Shaping a nanobody against trehalose 6-phosphate phosphatase

A surface rich in charged and polar groups is well served by water, and a binder must compensate for whatever water it displaces. This site on trehalose 6-phosphate phosphatase from Haematobacter poses that problem, with acids and bases scattered among prolines, glycines and a few aliphatic side chains.

The target sequence is: MQISQTPPPVADRDSLADPVAAAEATLRSLPAVSDRWAMFLDIDGTLVDLADSPDGIVVEEGLPARLTRLSGLLGGALALVTGRSLARAEAMFMPARLPIAGLHGAELRGADQPPPPRDYLIAKAGAASFAERTPGVLFEDKGLAFALHYRGLPQAEADVRREMEAALASAGSDFQLQSGKMVAELRPASGDKGTAIAAFLARAPFQGRLPLAIGDDLTDEAMFRSAADRGGRGIRIGPTLEGSAATERLPTPAALRALLAEIVR

The starting binder, a 118-residue nanobody, is: QVQLVETGGGLVQPGGSLKLSCAASGSVSLVNTYGWYRQAPGKQRELVATMTNKGVISSEDSVKGRFTISRDNAKNTVYLQMNSLKPEDTAVYYCNAWVLRDGEIDYWGQGTQVTVSS

All structures and binding effects here are computed, so they are plausible estimates rather than measurements. Numbering runs sequentially along each chain, without an antibody scheme, and residues belong to the binder unless assigned to the target. Each round alters the template, the best design so far.

In round 1, Ile57→Thr in CDR2 with Glu104→Pro in CDR3 seems not to matter for predicted binding. Position 57 makes no steady contact either way. Proline gives up packing against target His149 and a salt bridge to target Arg151, a loss perhaps cushioned because Asp106 also pairs with that arginine and Thr33 now leans on it. The starting design remains the template.

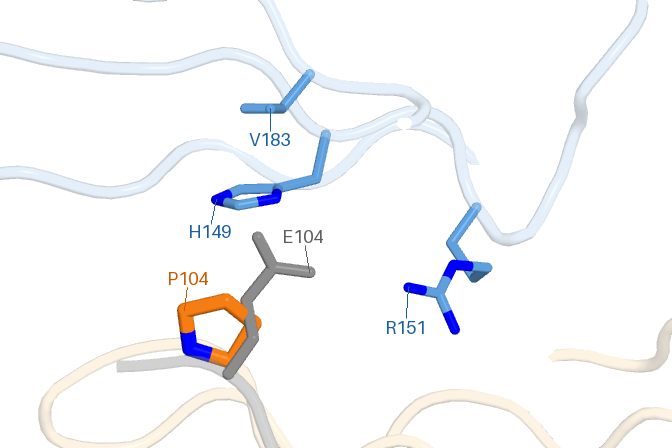
Glu104→Pro near target His149, Arg151 and Val183, with the old side chain gray, the new one orange and target residues blue. Throughout, dashed lines are the polar contacts of just the one model drawn; the text follows the consensus of the predictions, so the two can differ.

Once Ser58→Asp in CDR2 and Asp106→Glu in CDR3 are in the sequence, affinity is expected to be higher. Ser58 offers a hydrogen bond to target Gln155, whereas Asp58 bonds to that residue's backbone and lies along target Leu153, Pro154 and Gln155. Glu106 keeps the salt bridge to target Arg151 on a longer arm. Either the broader fit or the added reach could be responsible, and both substitutions enter the template.

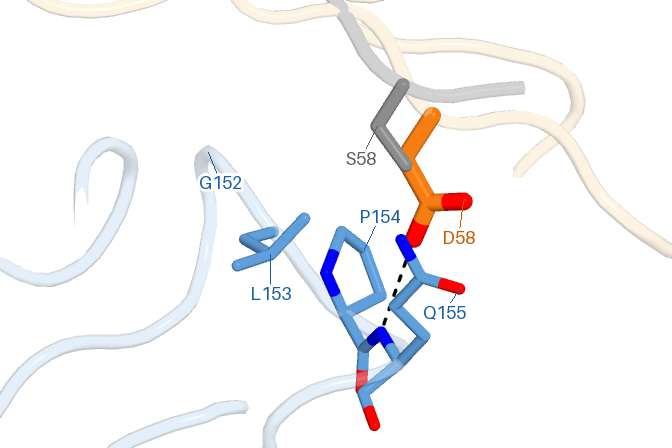
Ser58→Asp beside target Gly152 through Gln155.

Relative to the template, Thr33→Glu in CDR1 with Thr52→Leu in CDR2 makes the modelled interaction much weaker. Both threonines rest against target Gly152, and the variant cannot be placed reliably. Glycine lets a partner approach its backbone closely, so longer side chains may not fit.

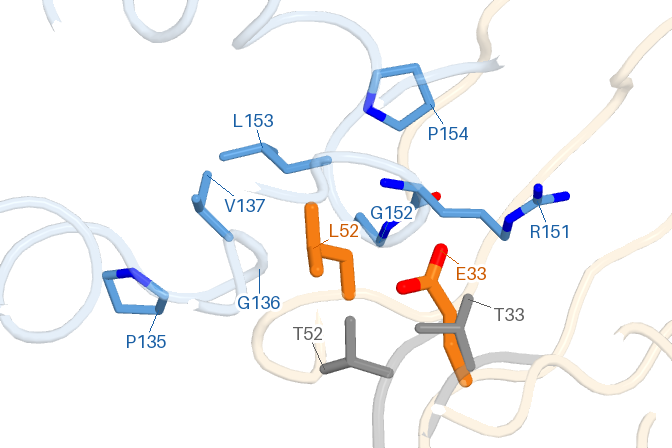
Thr33→Glu and Thr52→Leu, overlaid on the earlier pose, near target Pro135 through Val137 and Arg151 through Pro154.

In round 4, Thr52→Tyr with the reversal Glu106→Asp sharply lowers predicted binding. The model finds no dependable arrangement. An aromatic ring could crowd target Gly152, and the shorter acid could reach target Arg151 less easily, but the effects cannot be separated.

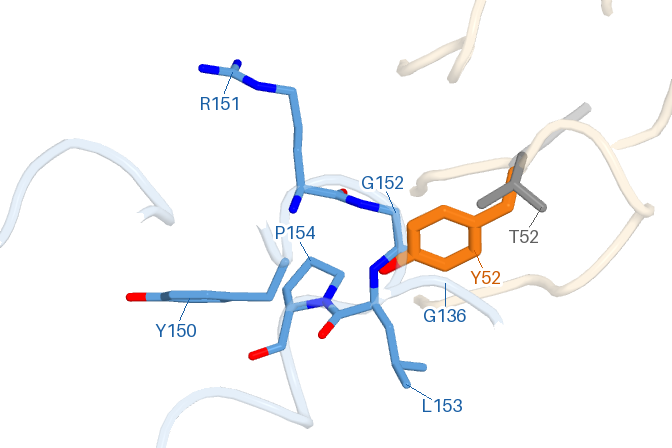
Thr52→Tyr, overlaid on the earlier pose, near target Gly136 and Tyr150 through Pro154.

If Leu100→Phe is engineered into CDR3, the target is predicted to find the binder a far looser partner. Both side chains lie against target Leu138, Glu140 and His149, so the contacts alone do not explain the loss. A flat, rigid ring may match these strand residues less well than a branched chain does.

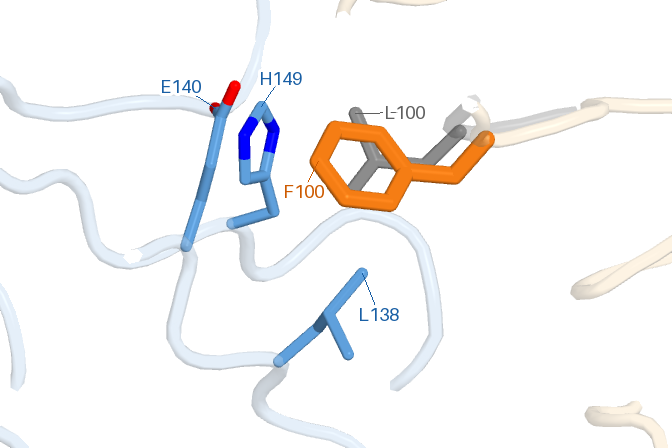
Leu100→Phe at target Leu138, Glu140 and His149, with the old binder overlaid on the new pose.

Thr50→Ser in CDR2 seems to hurt computed binding severely. Thr50 only grazes target Arg151, Gly152 and Pro154, yet removing its methyl group leaves the binding mode uncertain. The β-branched side chain may help hold this face of the nanobody in shape.

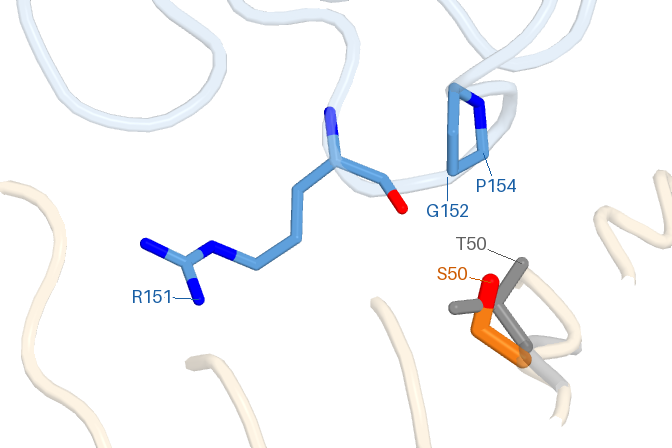
Thr50→Ser, overlaid on the earlier pose, near target Arg151, Gly152 and Pro154.

With Asp58→Phe and Leu100→Met in the sequence, predicted affinity is much lower. No trustworthy complex emerges. Phenylalanine cannot supply a side-chain hydrogen bond to the backbone of target Gln155, and methionine offers a more flexible shape to the patch around target Leu138. Either could be costly.

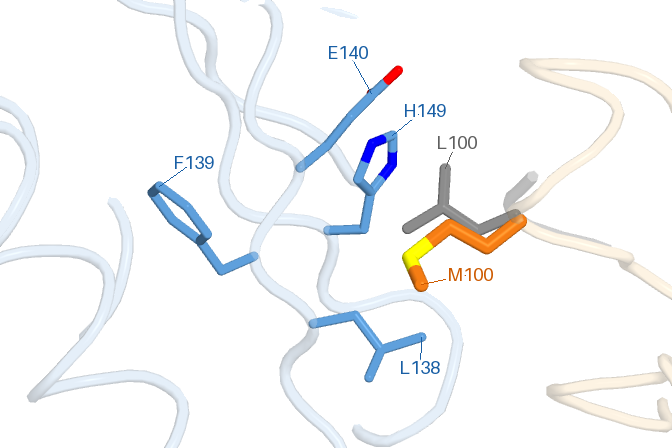
Leu100→Met, overlaid on the earlier pose, near target Leu138, Phe139, Glu140 and His149.

Compared with the template, Asn96→Asp with Glu106→Asp, both in CDR3, makes the predicted interaction weaker. Asn96 merely brushes target Arg151, while Asp96 forms a salt bridge to it, and Asp106 retains its own. The new bridge may be offset by crowding acids around one arginine, or by the shorter reach at 106.

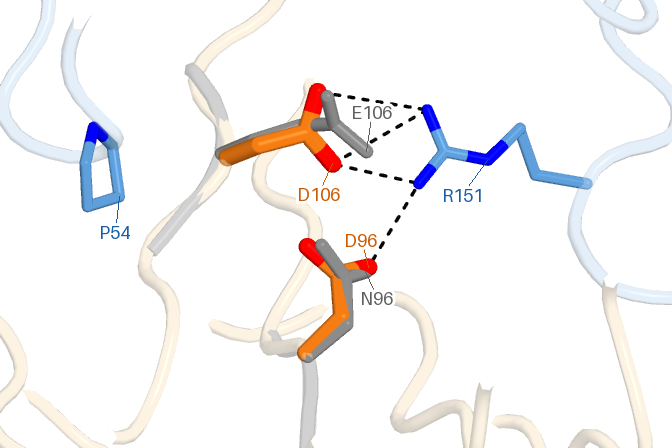
Asn96→Asp and Glu106→Asp with target Pro54 and Arg151, the old binder overlaid on the new pose.

In round 9, Leu100→Phe with Glu104→Thr greatly lowers modelled binding. Phe100 again keeps leucine's partners, while Thr104 loses the salt bridge to target Arg151 and scarcely reaches target His149. Since phenylalanine alone causes a large loss, it may well account for this one.

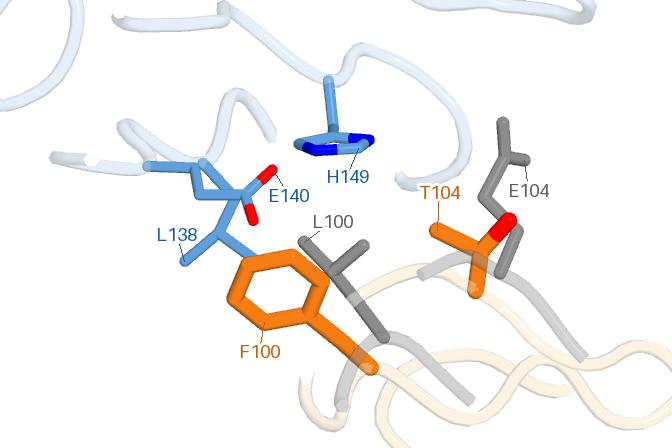
Leu100→Phe and Glu104→Thr near target Leu138, Glu140 and His149, with the old binder overlaid on the new pose.

If Ile105→Trp is built into CDR3, the target is expected to find the binder a tighter partner. Isoleucine makes no lasting contact, but the indole spreads across target Ala51, Asp52, Ser53, Pro54 and Ile57. Its broad face probably suits a patch of backbone, proline ring and aliphatic carbon. Elsewhere, Arg101 meets target Pro54, Ser27 hydrogen-bonds to target Asp55, and Thr50 settles against target Pro154. Trp105 joins the template.

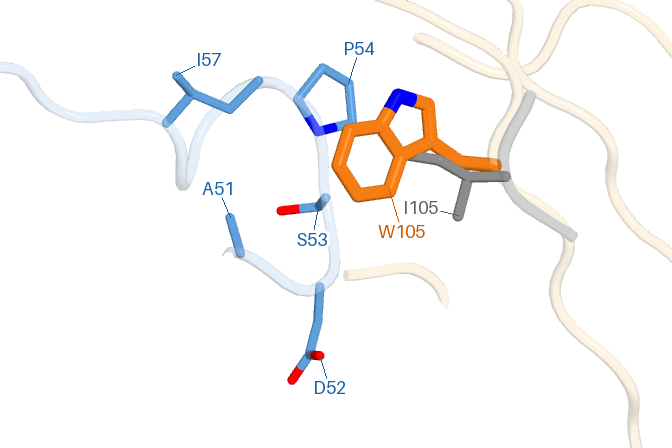
Ile105→Trp at target Ala51 through Pro54 and Ile57, with the old binder overlaid on the new pose.

Asp102→Leu with Trp105→Phe, both in CDR3, appears to hurt predicted binding. Leu102 still touches target Ile57 but forfeits salt bridges to target Arg84 and Arg88. The smaller ring at 105 covers target Asp52 through Pro54 while losing target Ala51 and Ile57. Both losses plausibly contribute.

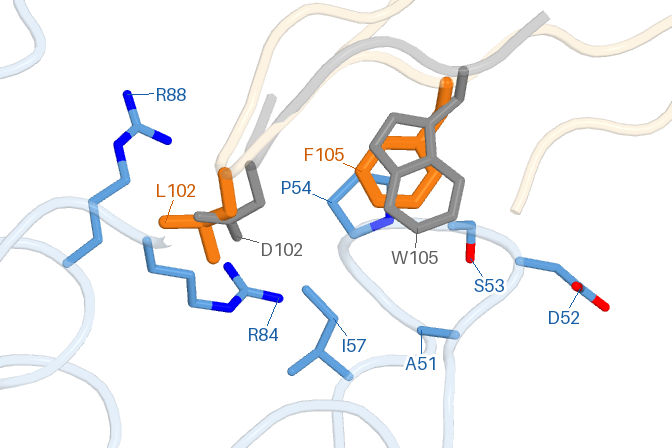
Asp102→Leu and Trp105→Phe near target Ala51 through Pro54, Ile57, Arg84 and Arg88.

Once Ser27→Asp and Thr33→Pro are in CDR1, computed affinity is far lower. The variant has no reliable placement. Aspartate would bring a like charge toward target Asp55, the serine's hydrogen-bond partner, and proline could distort the backbone where Thr33 meets target Arg151 and Gly152.

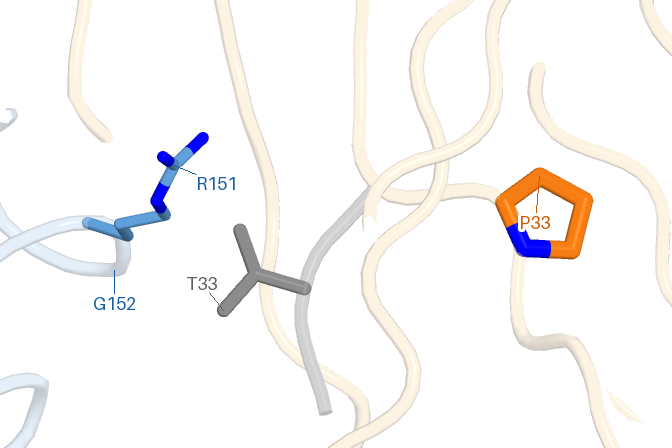
Thr33→Pro, overlaid on the earlier pose, near target Arg151 and Gly152.

Relative to the template, Asp58→Pro in CDR2 with Trp98→Tyr in CDR3 makes the modelled interaction much weaker. Tyr98 preserves packing with target Leu138 and Arg151, and hydrogen-bonds to target His149 where tryptophan packs against it. Pro58 loses both the backbone hydrogen bond and the fit along target Leu153 through Gln155, while Thr33 and Thr52 leave target Gly152. That disruption may dominate, though tyrosine could share the blame.

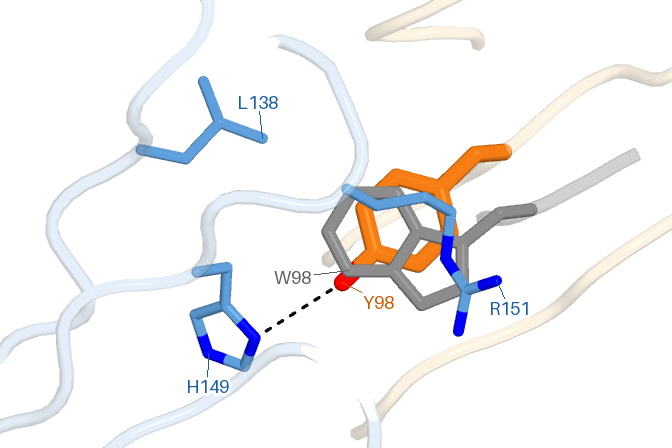
Trp98→Tyr at target Leu138, His149 and Arg151.

In round 14, Val56→Ala in CDR2 with Trp98→Phe lowers predicted binding steeply. Ala56 keeps target Pro135 but loses target Gly136, and Phe98 keeps target Arg151 but loses target Leu138 and His149. Glu104 also gives up its salt bridge and sits near the like charge of target Glu140. Thinner packing and repulsion are both likely costs.

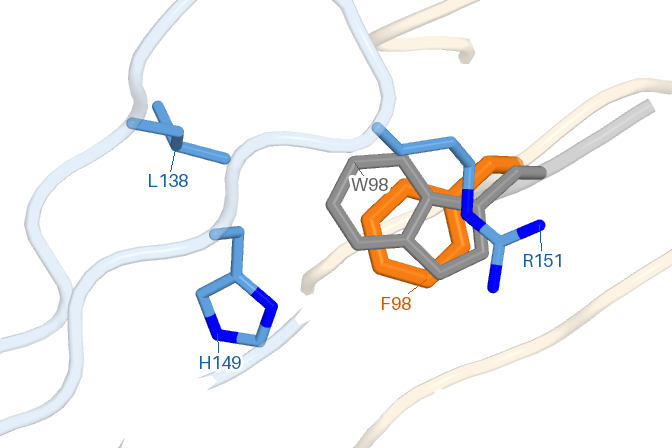
Trp98→Phe at target Leu138, His149 and Arg151.

If Gly103→Ser is introduced into CDR3, the binder is predicted to be a looser partner. Glycine just skims target Glu140, and serine makes no stable contact. Neighbouring Asp102, however, loses its packing with target Ile57 and its salt bridge to target Arg84, suggesting that glycine permits a turn that positions this acid.

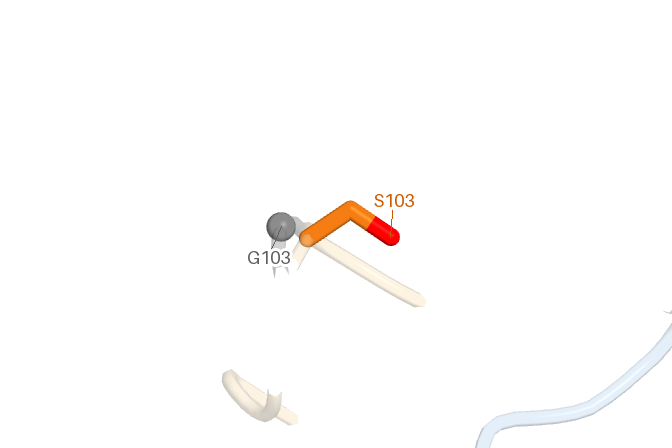
Gly103→Ser, with no target residue close enough to be drawn.

Arg101→Gly with the reversal Trp105→Ile seems to hurt modelled binding badly. Glycine abandons the contact with target Pro54, and isoleucine hardly reaches the patch that the indole covers. Tyr107 moves against that proline, apparently without compensating, and Ser27 loses its hydrogen bond. The result agrees with round 10, although the glycine may add its own penalty.

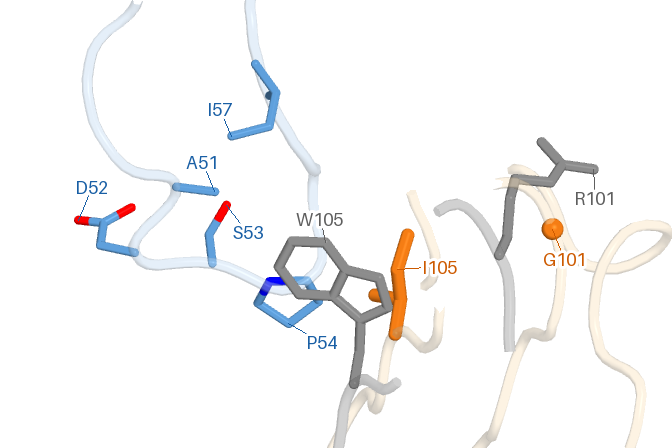
Arg101→Gly and Trp105→Ile near target Ala51 through Pro54 and Ile57.

With Leu30→Ser in CDR1, expected affinity is about unchanged. Leucine only skirts target Pro54 and Asp55, and serine has no persistent contact. Target Asp55 exchanges its hydrogen bond with Ser27 for a salt bridge with Arg101, perhaps an even trade. The template stays as it is.

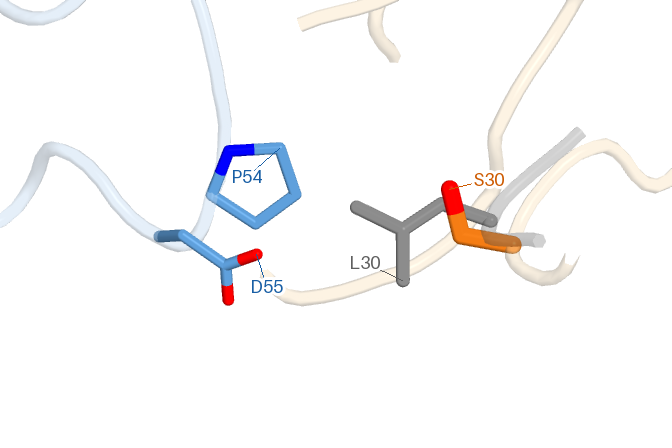
Leu30→Ser near target Pro54 and Asp55.

The best design is therefore that of round 10, carrying Ser58→Asp, Ile105→Trp and Asp106→Glu. Its interface is modelled with confidence, and it is predicted to bind far better than the starting nanobody.

Its sequence is: QVQLVETGGGLVQPGGSLKLSCAASGSVSLVNTYGWYRQAPGKQRELVATMTNKGVIDSEDSVKGRFTISRDNAKNTVYLQMNSLKPEDTAVYYCNAWVLRDGEWEYWGQGTQVTVSS

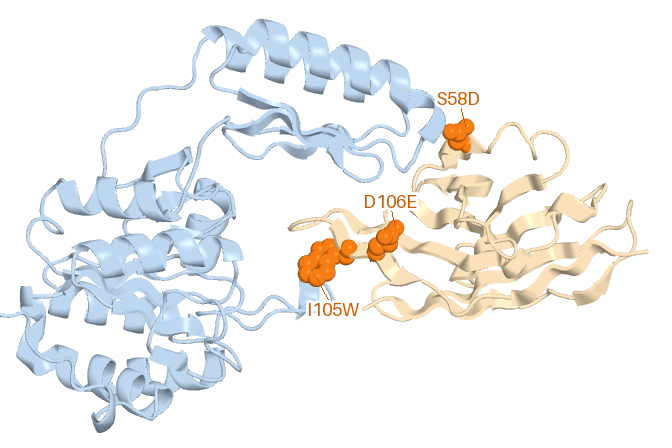
The final complex, with the target pale blue, the binder pale orange, and Asp58, Trp105 and Glu106 as orange spheres.

The predictions favor a binder that covers three patches. Target Ala51 through Pro54 and Ile57 take a broad aromatic ring, Trp105, the one gain traced to a single substitution. Target Leu138 and His149 take Trp98 and the branched aliphatic Leu100. Target Gly152 through Gln155 take compact threonines at 33, 50 and 52, with Asp58 as a hydrogen-bond acceptor. Acids complete the fit: Asp102 pairs with target Arg84 and Arg88, and Glu106 with target Arg151 and Lys181. Positions 30, 57 and 104 appear more forgiving.

The predictions argue most directly against phenylalanine at 100 and serine at 50 or 103. Paired substitutions also caution against bulk beside target Gly152, smaller rings at 98 or 105, proline at 33 or 58, and a further acid near target Arg151. At this site, matching shape appears to matter more than simply adding contacts.